Recognition of a charged helix on a RelE/StbE toxin by an antibody Fv

A surface that mixes positive and negative charges is awkward to recognize, because a side chain that complements one residue may repel its neighbour, and any charge that is buried must give up its water. Such a site, mostly helical with adjoining strands and loops, faced an antibody Fv designed against a type II toxin-antitoxin mRNA interferase toxin of the RelE/StbE family from Nephila pilipes. All structures and outcomes here were computed: a structure prediction model judged each interface, and nothing was assayed.

The target sequence, possibly one domain of the protein, was: MVLALHFATKRVRQSLHDFPVRIQRKFEDSLSLLRIDPFAGKRLTGKLAGYWSMRVTHSCRILYTFDSETLCVHRMAYHKRAYQ

The starting Fv was: VH: QVQLLESGGKLVKPGGSLRLSCAASGFNFILSPMIWIRQAPGKGLEWISYIEPLGEYIIYADSLMGRFTISRDNAKNSLYLQMNSLRTEDTAVYYCAREEKPVDEDDYGDDYIEHWGQGTLVTVSS VL: DIVMTQSPLSLPVTPGEPASISCRSSQSLEDSDGNTPLEWYLQKPGQSPQLLIYLVSKRASGVPDRFSGSGSGTDFTLKISRVEAEDAGVYYCMQDFDYPRTFGGGTKVEIK

Here is the predicted structure of the unmutated complex.
């Protein structure tokens, strides 16, 4: 079952284009994987309880949630807070 | 055991068309990005096309000039390459390959090719 | 396109002796994450290529430790500390920094 892909805001959707093309490819690969298997990332705890994170490259992450039908992307960003 | 088996290579005339297939087994095909790489006789390796797991993001080498189409059928664990307007310079062994991320997440940043098919020969000649 | 230039084109080696293969890229392969996606492959006679090294210096699973990679920026080296008969074949470097992904022209290692 392949989940429908949603972005939390337009800005989140457009943020992909801020990355170099080869990094965009790596995000696209990871999004495809998460739409097939959303449990492939790590479940977060504490203040981010209820969110999941997937490592895309050494420094790039996807912050997401999902249900039985939809994968919702909340952030695609470099790991460091300075690049939120 | 990971297996990739290409088929469909044969002799074709210039201007012709040919469809290559790659049967995959021994791994979760639907989770894997796939690529085609070719090698002309006596020459080096040339990456030619990439398709992500859902088939929604595709990249081609510019040298193909829009003549080839990569596709996948995840229900059949199969990868395809449709080749049109074939030229003599397309003569090569065509490899199907699986693109993989390193096991260690700290090494993410270089997607490598650990599993290659045996190749199928396409000859384009009058 | 990033051009990958290998030298030498052919390398005859006596068994037990070291071998060194050079790969140079037309631009730096260091990305904004500090990674250098430079790989080495070996194609033995009559076989499909096999991965040896990724990220300049990381050995793939099952690759003997006589193979080592080094380098940075635009200059990279694959070394074989003691060449064995099964090491014969054509060695290719490859970059995963930009599209299209490109290979070097190859270095043929021959056992004398």
């Amino acid at each position: 079952m392949v989940l429908a892909l949603h972005f939390a805001t337009k800005r989140v959707r457009q943020s992909l284009h801020d990355f170099p093309v080869r990094i965009q490819r790596k995000f696209e690969d990871s999004l495809s994987l998460l739409r097939i298997d959303p449990f492939a990332g790590k479940r977060l705890t504490g203040k981010l309880a209820g969110y999941w994170s997937m490592r895309v490259t050494h420094s790039c992450r996807i912050l997401y949630t999902f249900d039985s039908e939809t994968l919702c992307v909340h952030r695609m960003a470099y790991h460091k807070r300075a690049y939120q | 055991q990971v297996q990739l088996l290409e088929s469909g290579g044969k002799l074709v005339k210039p201007g012709g068309s040919l469809r290559l297939s790659c049967a995959a087994s021994g791994f979760n095909f639907i989770l894997s990005p796939m690529i085609w790489i070719r090698q002309a006789p006596g020459k080096g390796l040339e990456w030619i096309s990439y398709i992500e797991p859902l088939g929604e993001y595709i990249i081609y080498a510019d040298s193909l000039m829009g003549r080839f189409t990569i596709s996948r059928d995840n229900a059949k664990n199969s990868l395809y390459l449709q080749m049109n307007s074939l030229r003599t310079e397309d003569t090569a062994v065509y490899y199907c390959a699986r693109e993989e991320k390193p096991v260690d997440e700290d090494d993410y940043g270089d997607d490598y090719i650990e599993h290659w098919g045996q190749g199928t020969l396409v000859t384009v000649s009058s | 396109d990033i051009v990958m230039t290998q030298s030498p084109l052919s390398l005859p080696v006596t068994p037990g002796e070291p071998a060194s293969i050079s790969c140079r890229s037309s631009q730096s392969l260091e990305d904004s994450d500090g990674n250098t996606p430079l790989e080495w492959y070996l194609q033995k006679p009559g076989q499909s290529p096999q991965l040896l090294i990724y990220l300049v210096s990381k050995r793939a699973s099952g690759v003997p430790d006589r193979f080592s990679g080094s380098g940075s920026g635009t200059d990279f080296t694959l070394k074989i500390s003691r060449v064995e008969a099964e090491d014969a074949g054509v060695y290719y470097c490859m970059q995963d920094f930009d599209y299209p992904r490109t290979f070097g022209g190859g270095t043929k290692v021959e056992i004398k």

Numbering is sequential along each chain and follows no antibody scheme. Binder residues are labelled heavy or light, and all others belong to the target. Each variant was made from, and compared with, the best design so far, called the reference.

The first substitution was heavy E105Y, in CDR-H3, where the glutamate lay against Arg55 and hydrogen-bonded to it through its own backbone. The change was predicted to be deleterious. The model could not place the variant with confidence, but an acid plausibly suited this basic patch better than a bulky neutral ring.

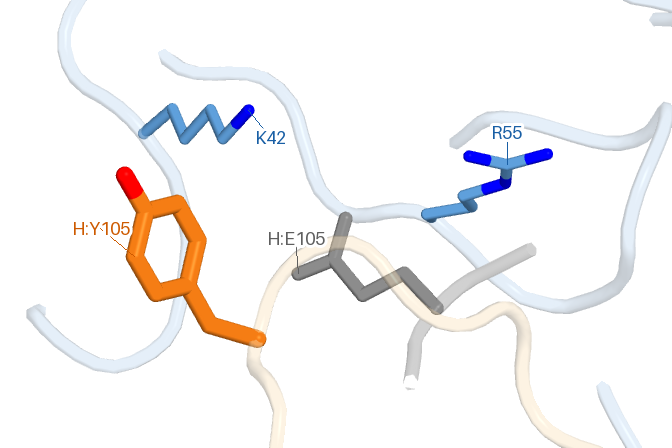
Heavy E105Y is overlaid on the reference pose near Lys42 and Arg55, with the old side chain gray, the new one orange and target residues blue. These views use one predicted model apiece and draw its polar contacts as dashes; a bond that most other predictions lack is treated as absent in the text.

In the same loop, heavy K101L replaced a lysine that hydrogen-bonded to the backbone of Val56. This variant was inferior by the score. It too lacked a reliable pose, although a leucine side chain could not have made that bond.

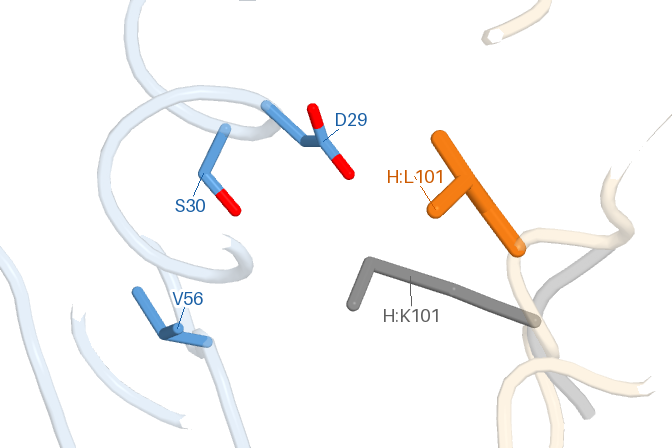
Heavy K101L is shown with Asp29, Ser30 and Val56.

Heavy L31R/E52N/Y57F altered CDR-H1 and CDR-H2 together. Heavy Leu31 had rested on Leu33 and Ile36, heavy Glu52 had hydrogen-bonded to Ser32, and heavy Tyr57 had covered Arg25 and Glu28. The combination was predicted to be beneficial and became the reference. The arginine kept contact with Leu33 and formed a salt bridge with Asp37, the phenylalanine stayed on Arg25, and the asparagine only grazed Glu28, Asp29 and Ser32. Adding a cation and removing an anion near acidic residues may both have helped, but their contributions were not separated.

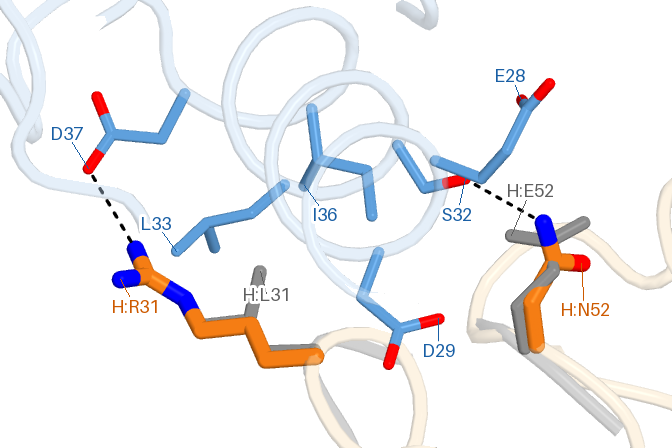
Heavy L31R/E52N is shown with Glu28, Asp29, Ser32, Leu33, Ile36 and Asp37.

Heavy F57E was combined with light S32L/Y99W. Heavy Phe57 and light Tyr99 both lay against Arg25, while light Ser32 hydrogen-bonded to Tyr78. By the model, the variant was much less likely to bind. No dependable complex emerged, so a new acid near Glu28, a lost hydroxyl and an enlarged ring all remained possible causes.

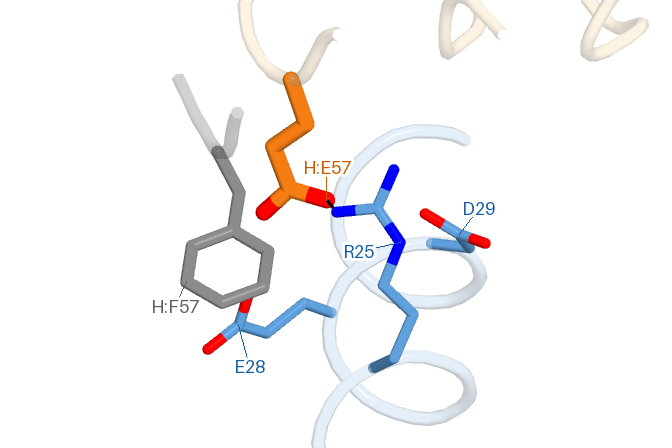
Heavy F57E is shown with Arg25, Glu28 and Asp29.

Heavy K101L was then tried in the current reference, where the lysine still bonded to the Val56 backbone. It was again predicted to be deleterious. This time a pose was obtained, with the leucine against Asp29 and Leu33. Despite some added contacts elsewhere, heavy Tyr108 lost its backbone bond to His58 and light Asp96 its salt bridge to Lys26, suggesting that the new packing came at the expense of polar contacts.

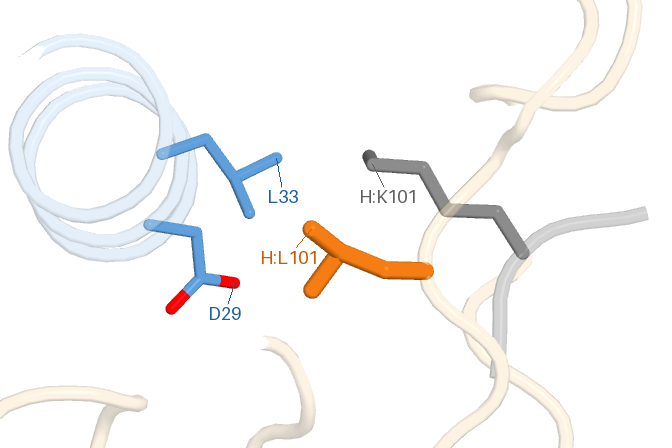
Heavy K101L is shown with Asp29 and Leu33, the earlier binder overlaid on the variant's pose.

Heavy N52Q/E56L with light D96N changed the loosely engaged heavy Asn52 and neutralized two acids: heavy Glu56, paired with Arg35, and light Asp96, paired with Lys26 and backbone-bonded to Arg22. The predicted effect was neutral, and the reference was kept. The longer glutamine hydrogen-bonded to Glu28 and lay against Ser32, perhaps offsetting the two lost salt bridges.

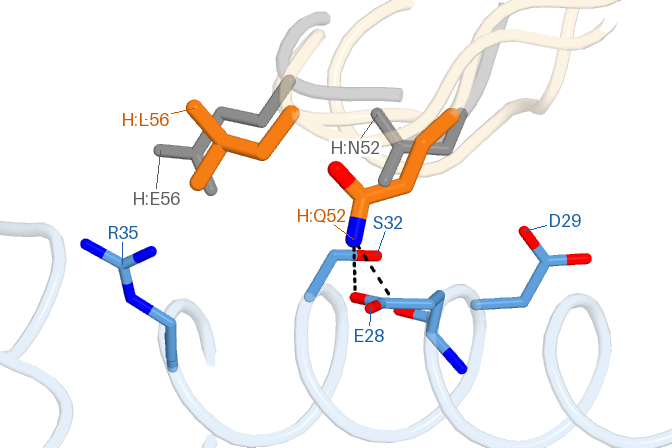
Heavy N52Q/E56L is shown with Glu28, Asp29, Ser32 and Arg35.

Light P37V, in CDR-L1, replaced a proline that scarcely reached Arg22. The variant was superior by the score and was carried forward. Valine now packed against Arg22, probably giving the hydrocarbon part of that side chain a surface to rest on. Removing proline may also have relaxed the local backbone.

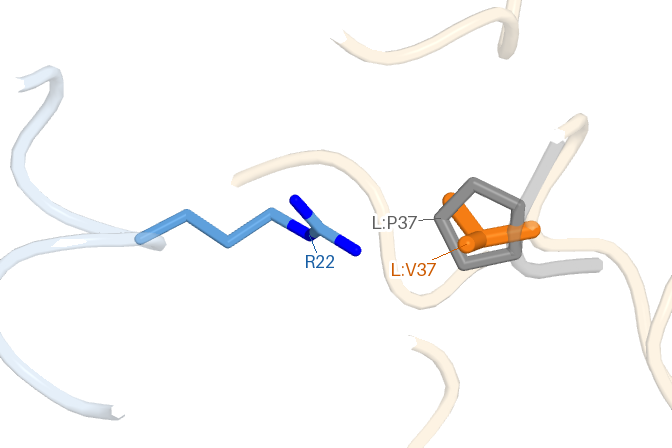
Light P37V is shown with Arg22.

In heavy P33T/E105H with light D96A, the proline had been at the margin of Asp29, the glutamate paired with Arg55, and the aspartate engaged with Lys26 and Arg22. The set was predicted to be strongly deleterious. Its pose was uncertain, but removing acids from two basic patches at once was a plausible cause.

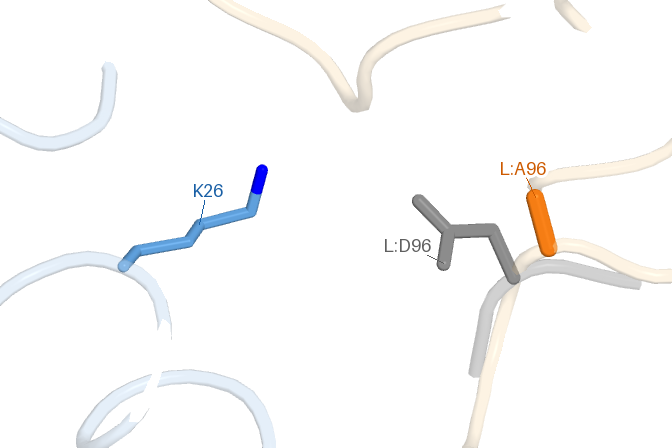
Light D96A is shown with Lys26.

Heavy D106V/Y108H with light D33S changed the residues facing the stretch from Arg55 to Ser59. Heavy Asp106 paired with Arg55, heavy Tyr108 lay along Arg55, Val56 and Thr57, and both made backbone bonds to His58. Light Asp33 hydrogen-bonded to Thr57 and Ser59. This variant was far inferior by the score. It had no trustworthy pose, and may have lost too many holds on one segment.

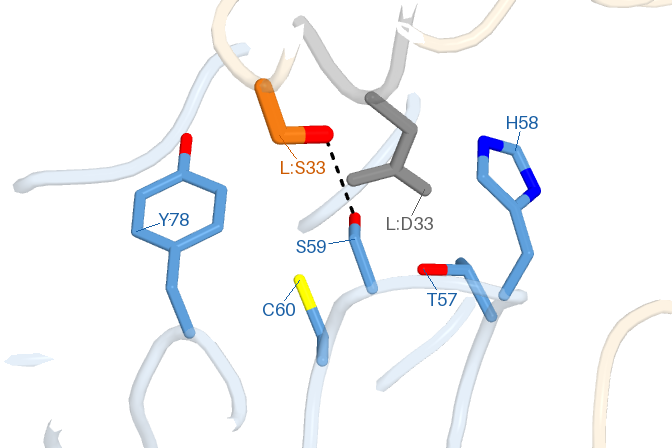
Light D33S is shown with Thr57, His58, Ser59, Cys60 and Tyr78.

Heavy R31K with light D31L/F97Y exchanged the arginine at Leu33 and Asp37, an aspartate paired with Arg22, and a phenylalanine just brushing Arg22. Predicted binding was essentially unchanged, so none was retained. Lysine preserved the Asp37 salt bridge, and both new light-chain residues packed against Arg22. That packing may have helped make up for the missing charge pair and for lost hydrogen bonds to Ser59 and Tyr78.

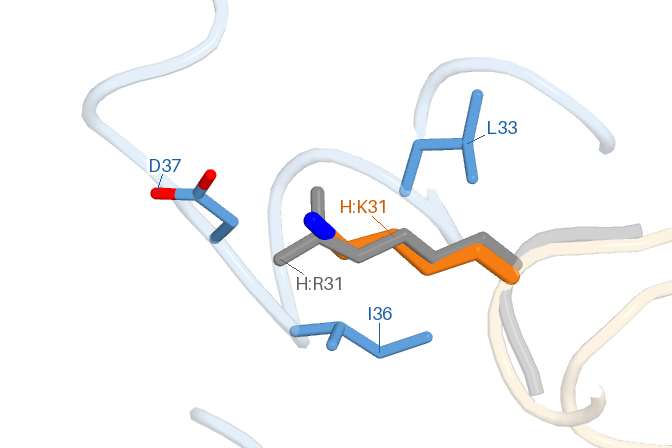
Heavy R31K is shown with Leu33, Ile36 and Asp37.

Heavy L54F enlarged a CDR-H2 leucine seated among Val2, Ser32, Arg35 and Ile36. The model made this variant far less likely to bind. Phenylalanine touched the same residues, but heavy Asn52 lost a hydrogen bond it had by then made to Ser32, and heavy Glu105 its salt bridge to Arg55. The ring may have been too bulky for the patch, although the contacts did not fully explain so large a penalty.

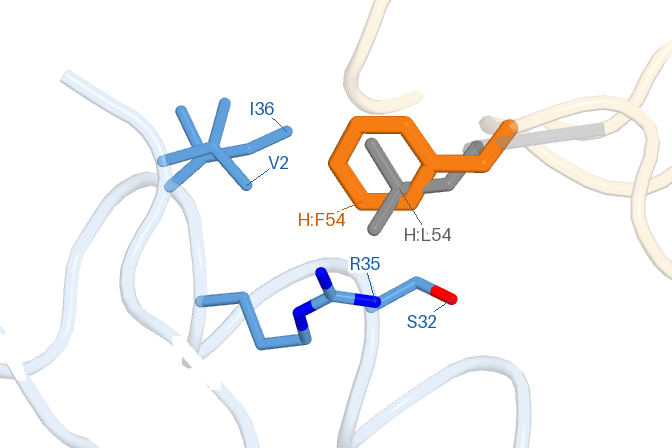
Heavy L54F is shown with Val2, Ser32, Arg35 and Ile36.

Heavy K101V/Y108D with light Y99E replaced a lysine now only skimming Ser30 and Val56, the tyrosine spanning Arg55 to His58, and the tyrosine that lay on and hydrogen-bonded to Arg25. The set was predicted to be neutral and was not adopted. Valine met Asp29, the aspartate hardly reached His58, and the glutamate paired with Arg25 while touching Val21. Heavy Asp106 lost Arg55, but heavy Asp110 gained salt bridges to Arg22 and Lys26, so a tighter hold on the helix may have balanced a looser one on the adjoining segment.

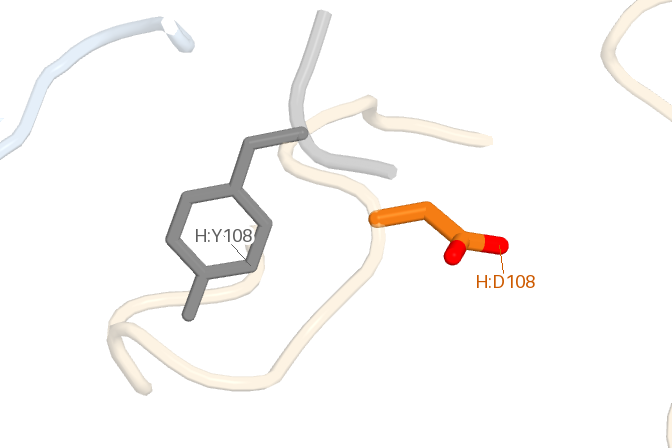
Heavy Y108D is shown with the earlier binder overlaid on the variant's pose and no target residue near enough to draw.

Heavy F57Y restored the hydroxyl to the ring covering Arg25 and Glu28. It was neither superior nor inferior by the score, and phenylalanine stayed. The contacts were the same, implying that the hydroxyl mattered little and that the earlier triple substitution owed its gain mainly to heavy L31R, heavy E52N or both.

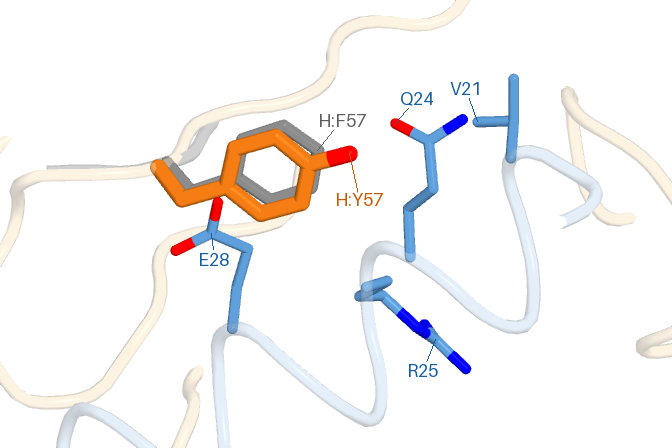
Heavy F57Y is shown with Val21, Gln24, Arg25 and Glu28.

Heavy D111N with light D96E/Y99R surrounded the helix's basic cluster. Heavy Asp111 paired with Arg25 and Lys26 while lying close to Asp29, light Asp96 engaged Lys26 and Arg22, and light Tyr99 lay on Arg25. A large deleterious effect was predicted. The model settled on no arrangement, but removing an acid and adding an arginine here would be expected to turn attraction toward repulsion.

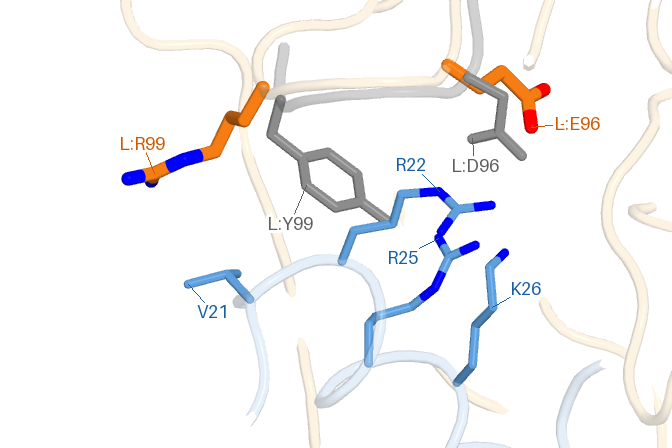
Light D96E/Y99R is overlaid on the reference pose near Val21, Arg22, Arg25 and Lys26.

Light F97W put a larger ring in place of the CDR-L3 phenylalanine at the edge of Arg22. The model found it about as likely to bind, and the reference stood. Tryptophan packed against Arg22 and bonded to it through its backbone, but light Ser32 lost Tyr78, which may have cancelled the gain.

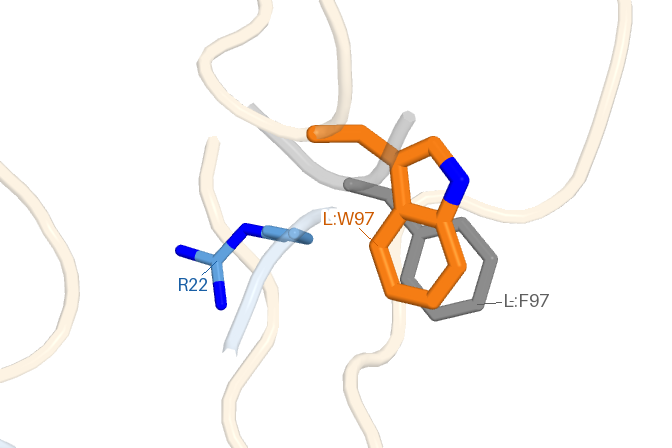
Light F97W is shown with Arg22.

Heavy D111H with light D33R/Y99P removed the acid serving Arg25 and Lys26, the acid bonded to Thr57 and Ser59, and the ring on Arg25. The variant proved far inferior by the score. Without a credible pose the cause was uncertain, though the charge again moved toward positive against a basic surface, and proline may have distorted CDR-L3.

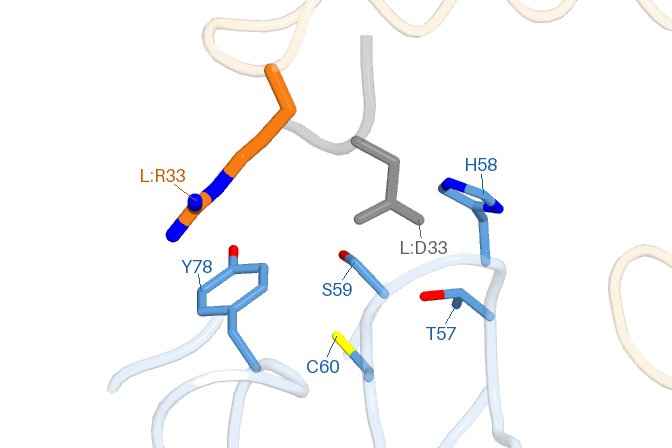
Light D33R is overlaid on the reference pose near Thr57, His58, Ser59, Cys60 and Tyr78.

Light Y99H changed only the tyrosine that lay on and hydrogen-bonded to Arg25. It was predicted to be beneficial and became the reference. Histidine packed against Val21 instead, while heavy Pro33 met Asp29, heavy Phe57 reached Gln24 and heavy Tyr50 bonded to the Arg25 backbone. Light Asp96 lost Lys26 but paired with Arg25. The smaller ring may have let the helix settle closer to the heavy chain.

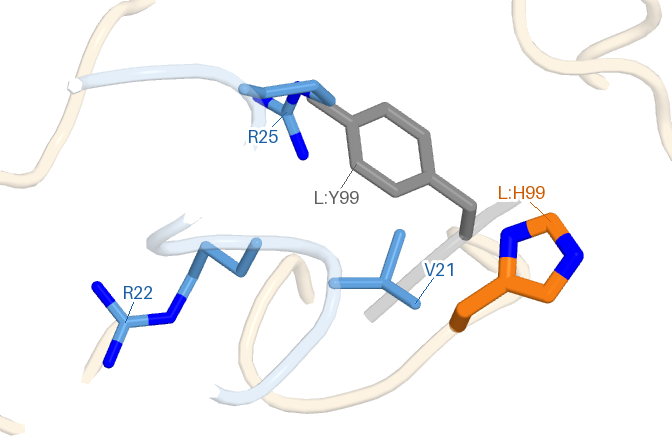
Light Y99H is shown with Val21, Arg22 and Arg25.

That design, carrying heavy L31R/E52N/Y57F and light P37V/Y99H, was the best overall. It had a confidently modelled interface and was far superior to the start by the score.

Its sequence was: VH: QVQLLESGGKLVKPGGSLRLSCAASGFNFIRSPMIWIRQAPGKGLEWISYINPLGEFIIYADSLMGRFTISRDNAKNSLYLQMNSLRTEDTAVYYCAREEKPVDEDDYGDDYIEHWGQGTLVTVSS VL: DIVMTQSPLSLPVTPGEPASISCRSSQSLEDSDGNTVLEWYLQKPGQSPQLLIYLVSKRASGVPDRFSGSGSGTDFTLKISRVEAEDAGVYYCMQDFDHPRTFGGGTKVEIK

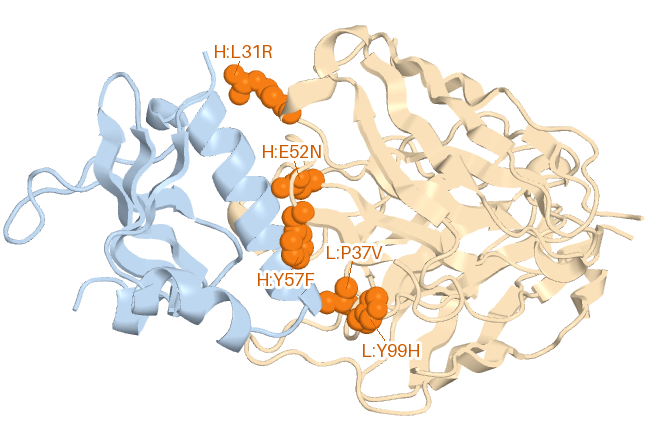
The final complex is shown with the target pale blue, the binder pale orange and the side chains that differ from the start as orange spheres.

The predictions favored a binder that met Arg22, Arg25 and Lys26 with both acids and close packing. Heavy Glu99 and Asp111 and light Asp31 and Asp96 supplied the charge, while heavy Tyr50, Phe57 and Ile59 covered Arg25, with tyrosine serving equally at heavy 57. The clearest single gains came from compact side chains, valine at light 37 against Arg22 and histidine at light 99 against Val21. Further along the helix, the model preferred leucine at heavy 54 beside Ile36. It also favored the pairing of a neutral amide at heavy 52 with a long cation at heavy 31, although the Asp37 salt bridge was absent from the final model. Heavy Asp106 and Tyr108 and light Asp33 held the segment from Arg55 to Ser59, with heavy Glu105 nearby.

The substitutions to avoid, by these predictions, were phenylalanine at heavy 54, leucine at heavy 101 and tyrosine at heavy 105. Combinations that stripped acids from the basic patches also fared badly, particularly those that added an arginine as well. Lost salt bridges were tolerated where new contacts appeared to replace them.